# Antibody variants at a loop-and-helix site on UPF0235 protein SSCH_1070002

An arginine on a loop, reached by both antibody chains, marks this site on UPF0235 protein SSCH_1070002 from Clostridia. The structures and binding outcomes described here are a model's in silico predictions, not measurements.

Target sequence: MIGLSWVTSFSEGARIQVRVQPRASRNEITGIRGDCLRIKLTAPPVDGEANKRLTKFLGQVLRCGSGRIKIARGATGRCKLLEITGVTEDEVRRLVGDCCQKRV

Starting antibody Fv: VH: EVQLVQSGAEVKKPGESLKISCQAFGYTFTKYHLEWIRQMPGQGLEWIGLIRPRFSFANYNENFKGQATLSADKSSSTAYLQWSSLKASDTAMYFCARGPFLSSPGPVLDYWGQGTMVTVSS VL: DVVMTQTPLSLPVTPGEPASISCTSGQSLLLFGTNNGLHWYLQKPGQSPKLLIYKASNRFSGVPDRFSGSGSGTDFTLKISRVEAEDVGVYFCSQGLQAPTTFGQGTKLEIK

In silico complex, binder last:
Amino acid sequence: MIGLSWVTSFSEGARIQVRVQPRASRNEITGIRGDCLRIKLTAPPVDGEANKRLTKFLGQVLRCGSGRIKIARGATGRCKLLEITGVTEDEVRRLVGDCCQKRV
Amino acid sequence: EVQLVQSGAEVKKPGESLKISCQAFGYTFTKYHLEWIRQMPGQGLEWIGLIRPRFSFANYNENFKGQATLSADKSSSTAYLQWSSLKASDTAMYFCARGPFLSSPGPVLDYWGQGTMVTVSS
Amino acid sequence: DVVMTQTPLSLPVTPGEPASISCTSGQSLLLFGTNNGLHWYLQKPGQSPKLLIYKASNRFSGVPDRFSGSGSGTDFTLKISRVEAEDVGVYFCSQGLQAPTTFGQGTKLEIK
Repeated sequence: MIGLSWVTSFSEGARIQVRVQPRASRNEITGIRGDCLRIKLTAPPVDGEANKRLTKFLGQVLRCGSGRIKIARGATGRCKLLEITGVTEDEVRRLVGDCCQKRV
Repeated sequence: EVQLVQSGAEVKKPGESLKISCQAFGYTFTKYHLEWIRQMPGQGLEWIGLIRPRFSFANYNENFKGQATLSADKSSSTAYLQWSSLKASDTAMYFCARGPFLSSPGPVLDYWGQGTMVTVSS
Repeated sequence: DVVMTQTPLSLPVTPGEPASISCTSGQSLLLFGTNNGLHWYLQKPGQSPKLLIYKASNRFSGVPDRFSGSGSGTDFTLKISRVEAEDVGVYFCSQGLQAPTTFGQGTKLEIK
């Protein structure tokens, strides 16, 4: 099956599709479903705060810091498209641990 | 054979700066992170940060932002750790280590340099 | 930061006997049902740390099969089935799932 990937390349780095669940007891990556990386955040469902915690958390996981992460689409919703500069698609898959699950 | 070779021991006074090196051999330098870890005498391990040699981008432990600067020279396969304004509490063994292979799963911090002892005393 | 806690901190062992070291993380290290972030290192006296076990249970190249890792989520164990004199040193667990990388306090294994 050919479907959309939760992570893709672009000229400056990688794009990640995420689905956010706010008001969690802790920040965590819970899995991949379809074309989205599923993430729980401790933030309230106020868009600005949830976005800030999302970029901080992913900056820690991707070891790039929050300043390299931009919310390109869906800033006001739970489904978001992120652009991360200075990392490759393969690096994102390696650091998140999905590299062995990639469909051929 | 994979090997990381660090510059020699240094004795410093408080307020001086530090620049130590870590040269990589036996693998493609730009396909791995290069990470720095320190160990104070008789103590555990503290992660300082990493450099992505391909892009010359660094990521730091918050505890060391403003003090540590990481860089890399792709042409010589060498990473550098610079430290501004050393304190006596910065006395430690400083290690470089090879981070993860960026294209597939595998071990992390699998090869370490021999360490560079930095002593800061008045 | 993810806190990593090791027990015991000091482990005297008679050669030929088994040894066990516990590591607990302050949060789950599971990612997609695997323990991608938990690793074990040995620092022998006067040496740099060396990788023993990565991703909780995978022995690194050249590591004898008397070393094994197990556990999941927050609770992990390193076991040595029969301690040898060359196993003396400090054992560290670490998490590498999210920055900063953090290490346990270390377990000093000694021959008694």

Numbering is sequential along each chain and follows no antibody scheme. Initially, target Arg63 lies against heavy-chain Leu50 and Asn59 and hydrogen-bonds to light-chain Thr101 and the backbone of light-chain Gly96. Each trial alters the current lead, the best design so far, and is compared with it.

## Trial 1: light-chain Leu31→Phe

Light-chain Leu31, in CDR-L1, only grazes target Ile29. Its replacement by phenylalanine is computed to be unfavorable, and the starting design remains the current lead. The ring does rest against target Ile29, which suggests that added nonpolar contact is not enough at this position.

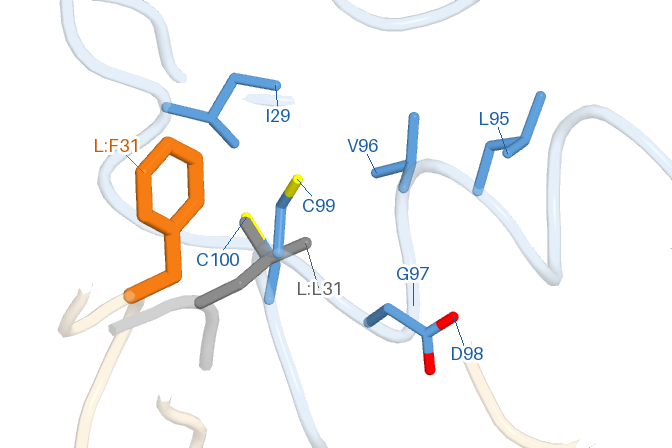
Light-chain Leu31→Phe, with the old side chain gray, the new one orange, and target residues including Ile29, Leu95 and Val96 blue. Here and below, any dashes link polar atoms that lie close in one sampled model; the text goes by what most predictions agree on, which may be fewer bonds.

## Trial 2: heavy-chain His33→Phe

Phenylalanine replaces heavy-chain His33, a CDR-H1 residue that lies against target Glu91 and hydrogen-bonds to it. The change is strongly disfavored by the calculation and is dropped. No reliable pose emerges. Phenylalanine cannot hydrogen-bond to a carboxylate, a loss the starting interface may be unable to absorb.

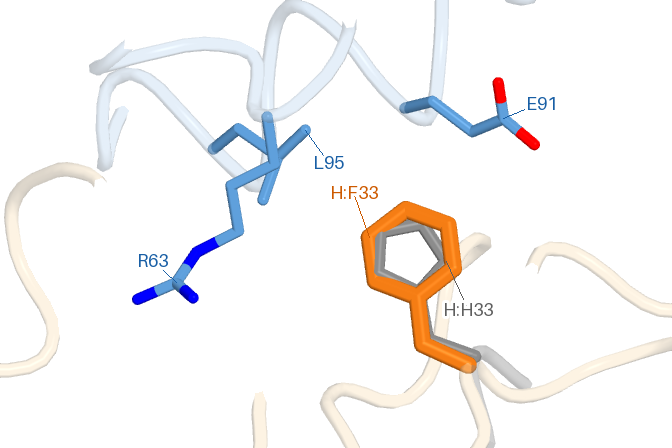
Heavy-chain His33→Phe with target Arg63, Glu91 and Leu95.

## Trial 3: heavy-chain Pro107→Ile

Heavy-chain Pro107, in CDR-H3, has no persistent target contact. The isoleucine variant outperforms the starting design in silico and becomes the current lead. Ile107 settles against target Arg63 and Leu95, probably filling unused space with its branched nonpolar side chain. New packing also appears between heavy-chain Arg52, Phe57 and Pro100 and target Arg63, Cys64 and Arg94, respectively.

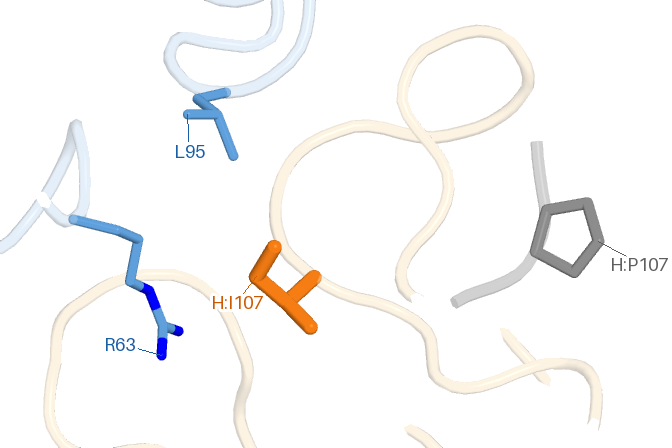
Heavy-chain Pro107→Ile with target Arg63 and Leu95, the old binder superimposed on the new pose.

## Trial 4: heavy-chain Ser104→Pro

Heavy-chain Ser104, in CDR-H3, now only brushes target Arg94. Proline here underperforms in silico, so serine stays. The faint contact persists, but heavy-chain His33 and Arg52 lose their packing against target Glu91, and Arg52 also against target Arg63. Proline's restricted backbone may reshape the loop and unsettle its neighbors.

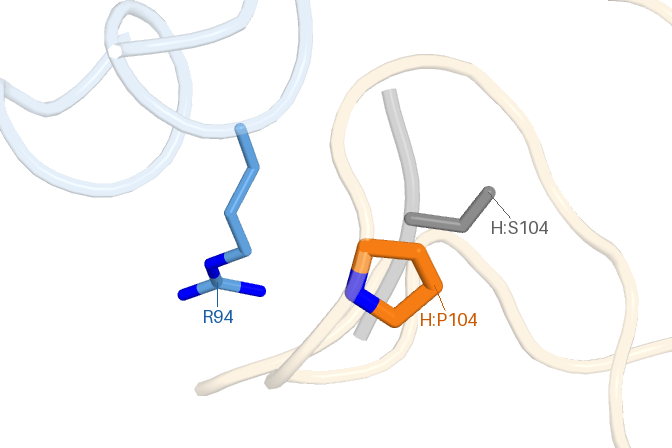
Heavy-chain Ser104→Pro beside target Arg94.

## Trial 5: heavy-chain Gly106→Gln

Glutamine replaces heavy-chain Gly106, a CDR-H3 residue in marginal contact with target Arg94 and Leu95. The change is computed to be highly unfavorable and is discarded. The variant cannot be placed with confidence. Plausibly there is no room for a side chain so near the target helix, or the loop needs glycine's flexibility.

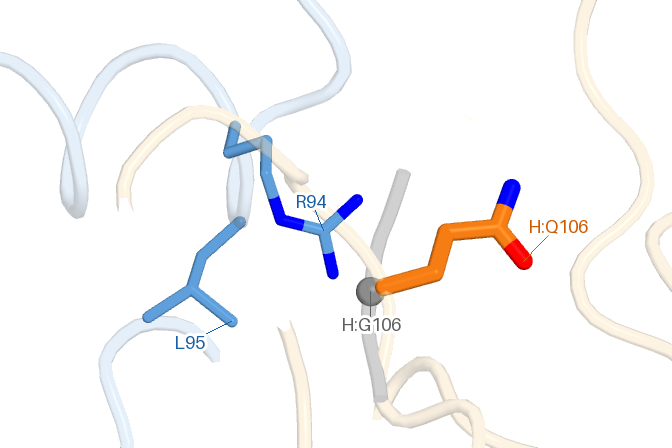
Heavy-chain Gly106→Gln, superimposed on the earlier design's pose, with target Arg94 and Leu95.

## Trial 6: light-chain Gln98→Asp

Light-chain Gln98, in CDR-L3, hydrogen-bonds to target Gln60 and lies against both it and target Val61. With aspartate, the design underperforms in silico by a wide margin, and glutamine is kept. No dependable pose is available, but the shorter, charged side chain may fail to reach these partners while being costlier to bury.

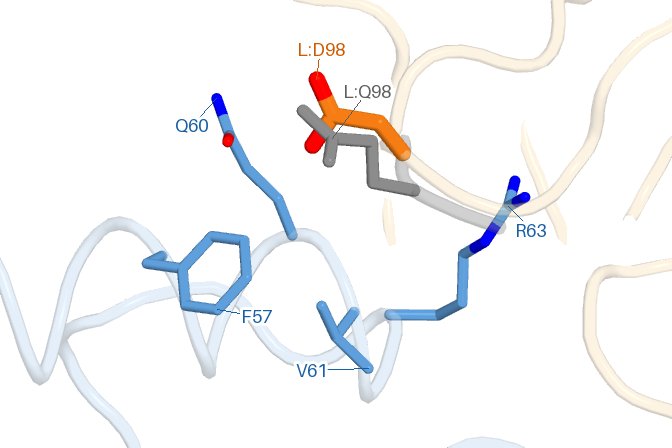
Light-chain Gln98→Asp, superimposed on the earlier design's pose, with target Phe57, Gln60, Val61 and Arg63.

## Trial 7: light-chain Leu31→Arg

In the current lead, light-chain Leu31 rests against target Val96. Arginine in its place is favored by the calculation and is carried forward with heavy-chain Ile107. Arg31 lies along target Ile29 and hydrogen-bonds to the backbone of target Leu95 and Val96. Its guanidinium group probably satisfies carbonyls exposed near the end of a helix, which neither leucine nor phenylalanine can do.

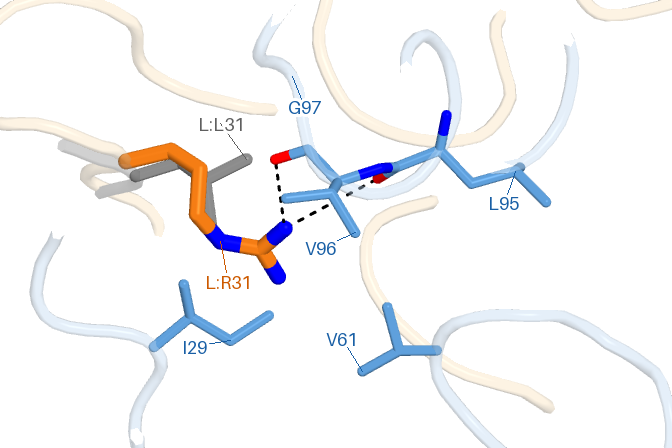
Light-chain Leu31→Arg among target Ile29, Val61, Leu95, Val96 and Gly97.

## Trial 8: light-chain Thr101→Ile

Isoleucine replaces light-chain Thr101, a CDR-L3 hydrogen-bond partner of target Arg63. The change is disfavored by the calculation and is not retained. Ile101 scarcely reaches that arginine, and light-chain Gln98 and Ala99 lose packing against target Val61 and Arg63, respectively. The threonine hydroxyl appears to help hold this loop on the target.

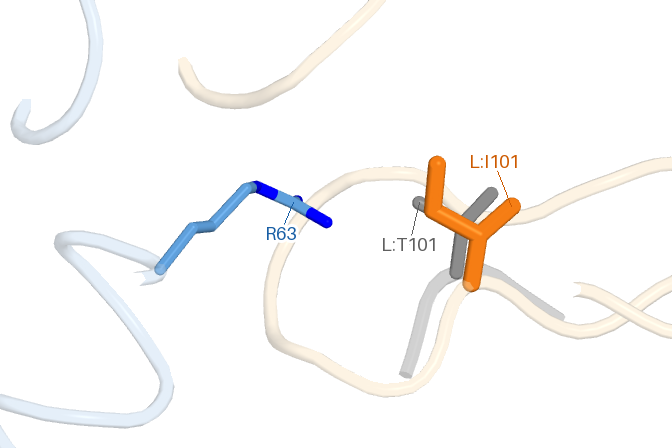
Light-chain Thr101→Ile beside target Arg63.

## Trial 9: light-chain Phe32→Leu

Light-chain Phe32, in CDR-L1, covers target Ile29, Gly31, Ile32, Val96, Gly97 and Gln101. A change to leucine is computed to be roughly neutral, leaving the current lead in place. Leu32 gives up target Ile29 and Gln101 but reaches Asp98, while light-chain Arg31 gains packing against target Val96. These shifts may offset one another.

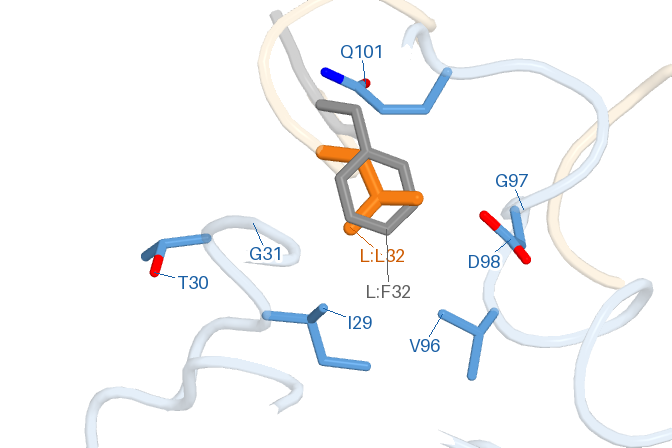
Light-chain Phe32→Leu with target residues including Ile29, Gly31, Val96, Asp98 and Gln101.

## Trial 10: heavy-chain His33→Phe

Phenylalanine again replaces heavy-chain His33, which now contacts target Leu95 as well as its hydrogen-bond partner, target Glu91. The variant performs about as well as the current lead in silico, and histidine stays. Phe33 keeps only the Leu95 contact, and heavy-chain Arg52 loses packing against target Arg63. The contrast with trial 2 suggests that an interface carrying heavy-chain Ile107 and light-chain Arg31 depends less on this hydrogen bond, although neither change can be credited alone.

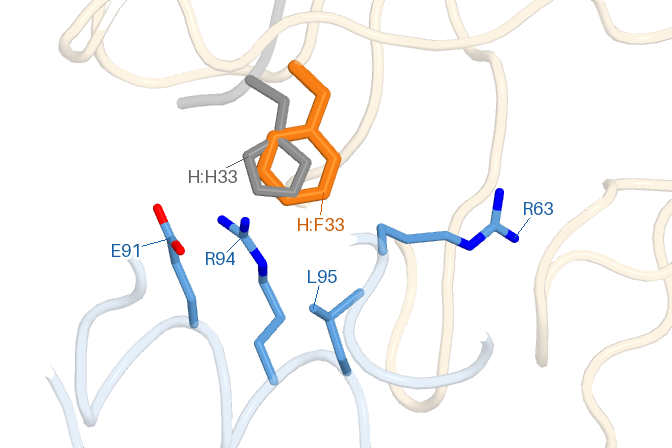
Heavy-chain His33→Phe with target Arg63, Glu91, Arg94 and Leu95.

## Trial 11: heavy-chain Ser104→Ala

Heavy-chain Ser104 lightly touches target Arg94 and Cys100. Alanine is neither favored nor disfavored by the calculation and is not adopted. It makes the same glancing contacts, so the hydroxyl seems dispensable, and the earlier proline penalty more likely reflects backbone geometry.

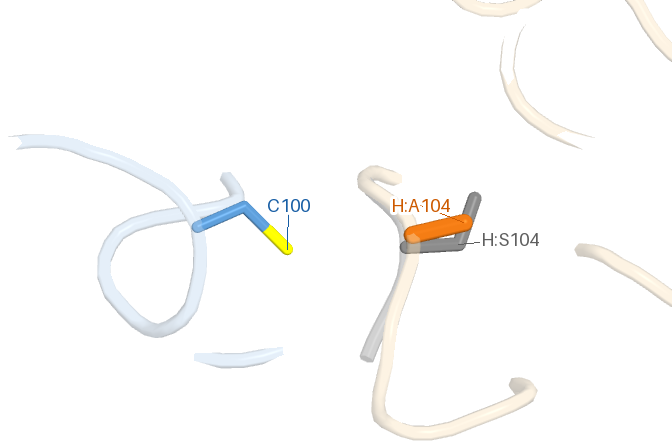
Heavy-chain Ser104→Ala beside target Cys100.

## Trial 12: heavy-chain Pro105→Lys

Lysine replaces heavy-chain Pro105, a CDR-H3 residue that skims target Arg94 through Gly97 and Cys100. Predicted binding is essentially unchanged, and proline remains. Lys105 finds no lasting partner. Heavy-chain Glu35 gains a salt bridge to target Arg63, and heavy-chain Asn59 meets target Cys64. These gains may balance the losses: heavy-chain Arg52 and Ile107 stop packing against target Arg63, and heavy-chain Gly106 loses its backbone hydrogen bond to target Leu95.

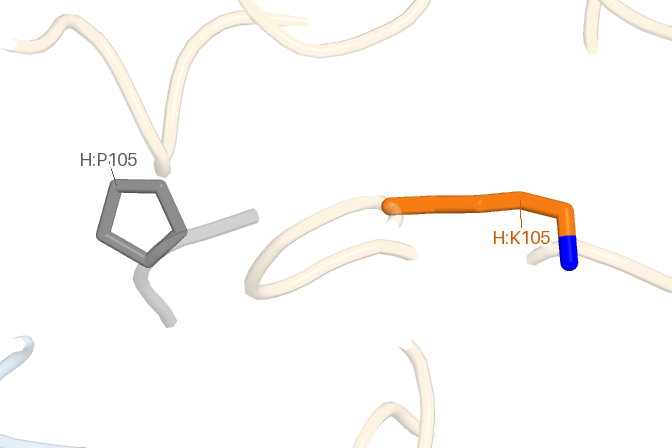
Heavy-chain Pro105→Lys, the old binder superimposed on the new pose, with no target residue near enough to draw.

## Trial 13: heavy-chain Phe57→Leu

Heavy-chain Phe57, in CDR-H2, sits against target Cys64 and Arg68. The leucine variant roughly matches the current lead in silico and does not displace it. Leu57 keeps target Arg68 and trades Cys64 for Gly86, suggesting that a nonpolar side chain serves here without being aromatic.

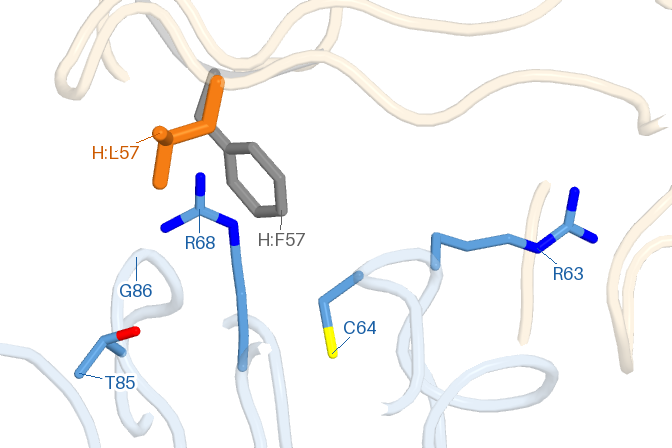
Heavy-chain Phe57→Leu with target Arg63, Cys64, Arg68, Thr85 and Gly86.

## Trial 14: heavy-chain Arg52→Glu

Heavy-chain Arg52, in CDR-H2, forms a salt bridge with target Glu91, hydrogen-bonds to the target backbone at Leu62 and Arg63, and lies against Arg63 and Glu91. Glutamate here is computed to be strongly unfavorable and is rejected. Its carboxylate sits close to that of target Glu91, so repulsion probably compounds the loss of arginine's bonds.

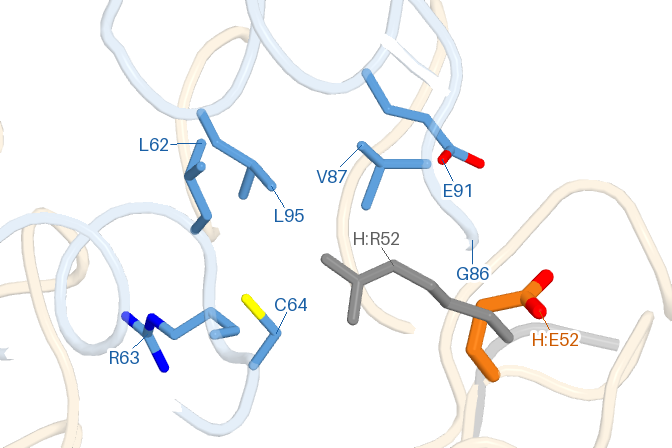
Heavy-chain Arg52→Glu with target residues including Leu62, Arg63 and Glu91.

## Trial 15: light-chain Arg31→Pro

Proline replaces light-chain Arg31, which contacts target Ile29 and hydrogen-bonds to the target backbone at Leu95 and Val96. The variant greatly underperforms in silico, and arginine is retained. Pro31 makes no consistent target contact, and light-chain Phe32 loses target Gln101. Proline lacks arginine's reach and hydrogen-bond donors, which likely explains the drop.

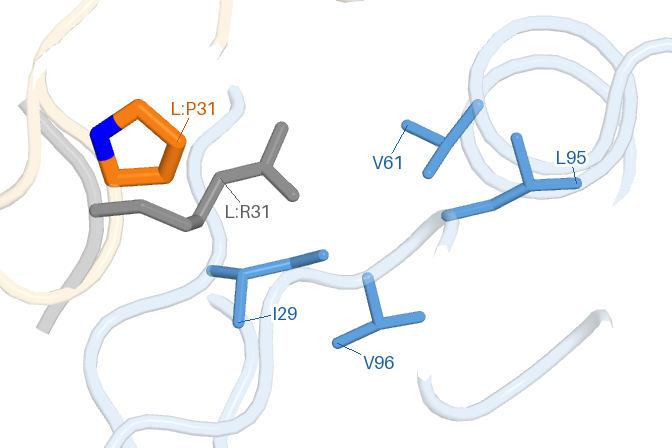
Light-chain Arg31→Pro with target Ile29, Val61, Leu95 and Val96.

## Trial 16: heavy-chain Asn59→Asp

Heavy-chain Asn59, in CDR-H2, leans on target Arg63. The calculation is largely indifferent to aspartate here, and the current lead stands. Asp59 keeps the same packing with no salt bridge evident, so an opposite charge near that arginine apparently adds little by itself.

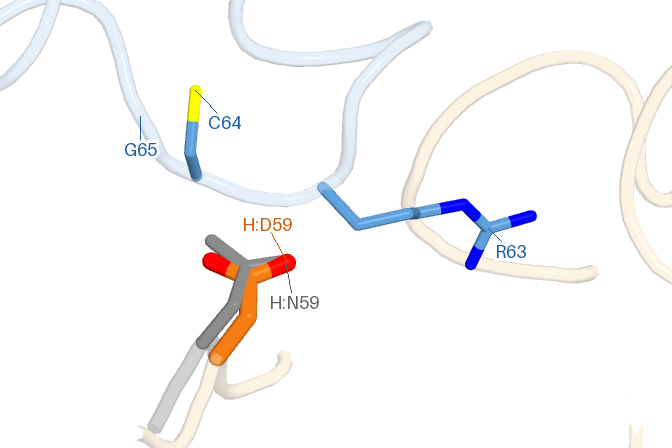
Heavy-chain Asn59→Asp with target Arg63, Cys64 and Gly65.

## Trial 17: light-chain Asn35→Pro

Light-chain Asn35, in CDR-L1, just reaches target Cys100. Its replacement by proline is computed to be about neutral and is not carried forward. Pro35 has no sustained target contact, while heavy-chain Ser104 gains packing against target Arg94 and a hydrogen bond to its backbone. The light-chain position seems peripheral.

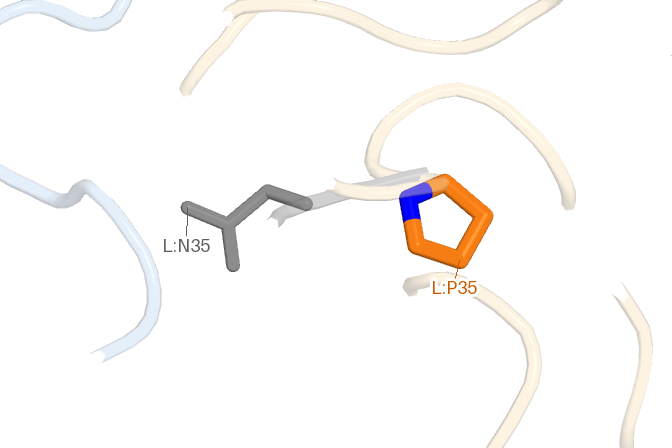
Light-chain Asn35→Pro, the old binder superimposed on the new pose, with no target residue near enough to draw.

## Heavy-chain Pro107→Ile + light-chain Leu31→Arg

The best design overall carries these two changes. It far outperforms the starting design in silico, and its interface is predicted with confidence.

Final sequence: VH: EVQLVQSGAEVKKPGESLKISCQAFGYTFTKYHLEWIRQMPGQGLEWIGLIRPRFSFANYNENFKGQATLSADKSSSTAYLQWSSLKASDTAMYFCARGPFLSSPGIVLDYWGQGTMVTVSS VL: DVVMTQTPLSLPVTPGEPASISCTSGQSLLRFGTNNGLHWYLQKPGQSPKLLIYKASNRFSGVPDRFSGSGSGTDFTLKISRVEAEDVGVYFCSQGLQAPTTFGQGTKLEIK

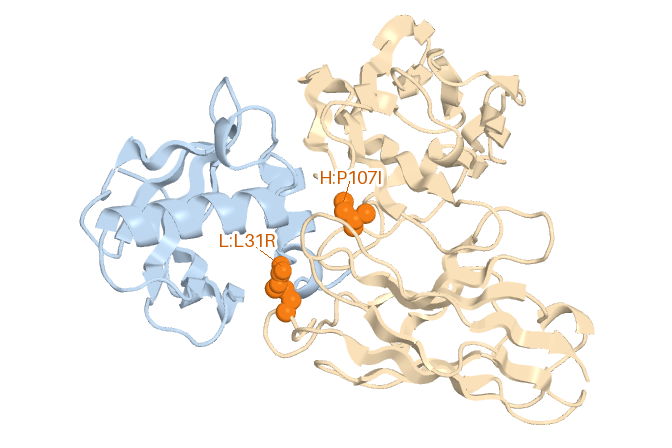
The whole final complex, with the target pale blue, the binder pale orange, and the side chains from heavy-chain Pro107→Ile + light-chain Leu31→Arg as orange spheres.

## What this target wants from a binder

The predictions favor surrounding target Arg63 with both nonpolar and polar partners: a branched hydrophobic side chain at heavy-chain 107, which also reaches target Leu95, and a hydroxyl at light-chain 101. They favor arginine where target backbone is accessible, at light-chain 31 for target Leu95 and Val96, and at heavy-chain 52 for target Leu62 and Arg63, with an added salt bridge to target Glu91.

They also favor keeping glutamine at light-chain 98 against target Gln60, and glycine at heavy-chain 106, whose backbone hydrogen-bonds to target Arg94 and Leu95. Histidine is the safer choice at heavy-chain 33, although the improved interface tolerates phenylalanine. Either phenylalanine or leucine serves at light-chain 32 and heavy-chain 57.

The predictions argue against acidic residues at heavy-chain 52 or light-chain 98, bulk at heavy-chain 106, proline at heavy-chain 104 or light-chain 31, and purely nonpolar side chains at light-chain 31 or 101.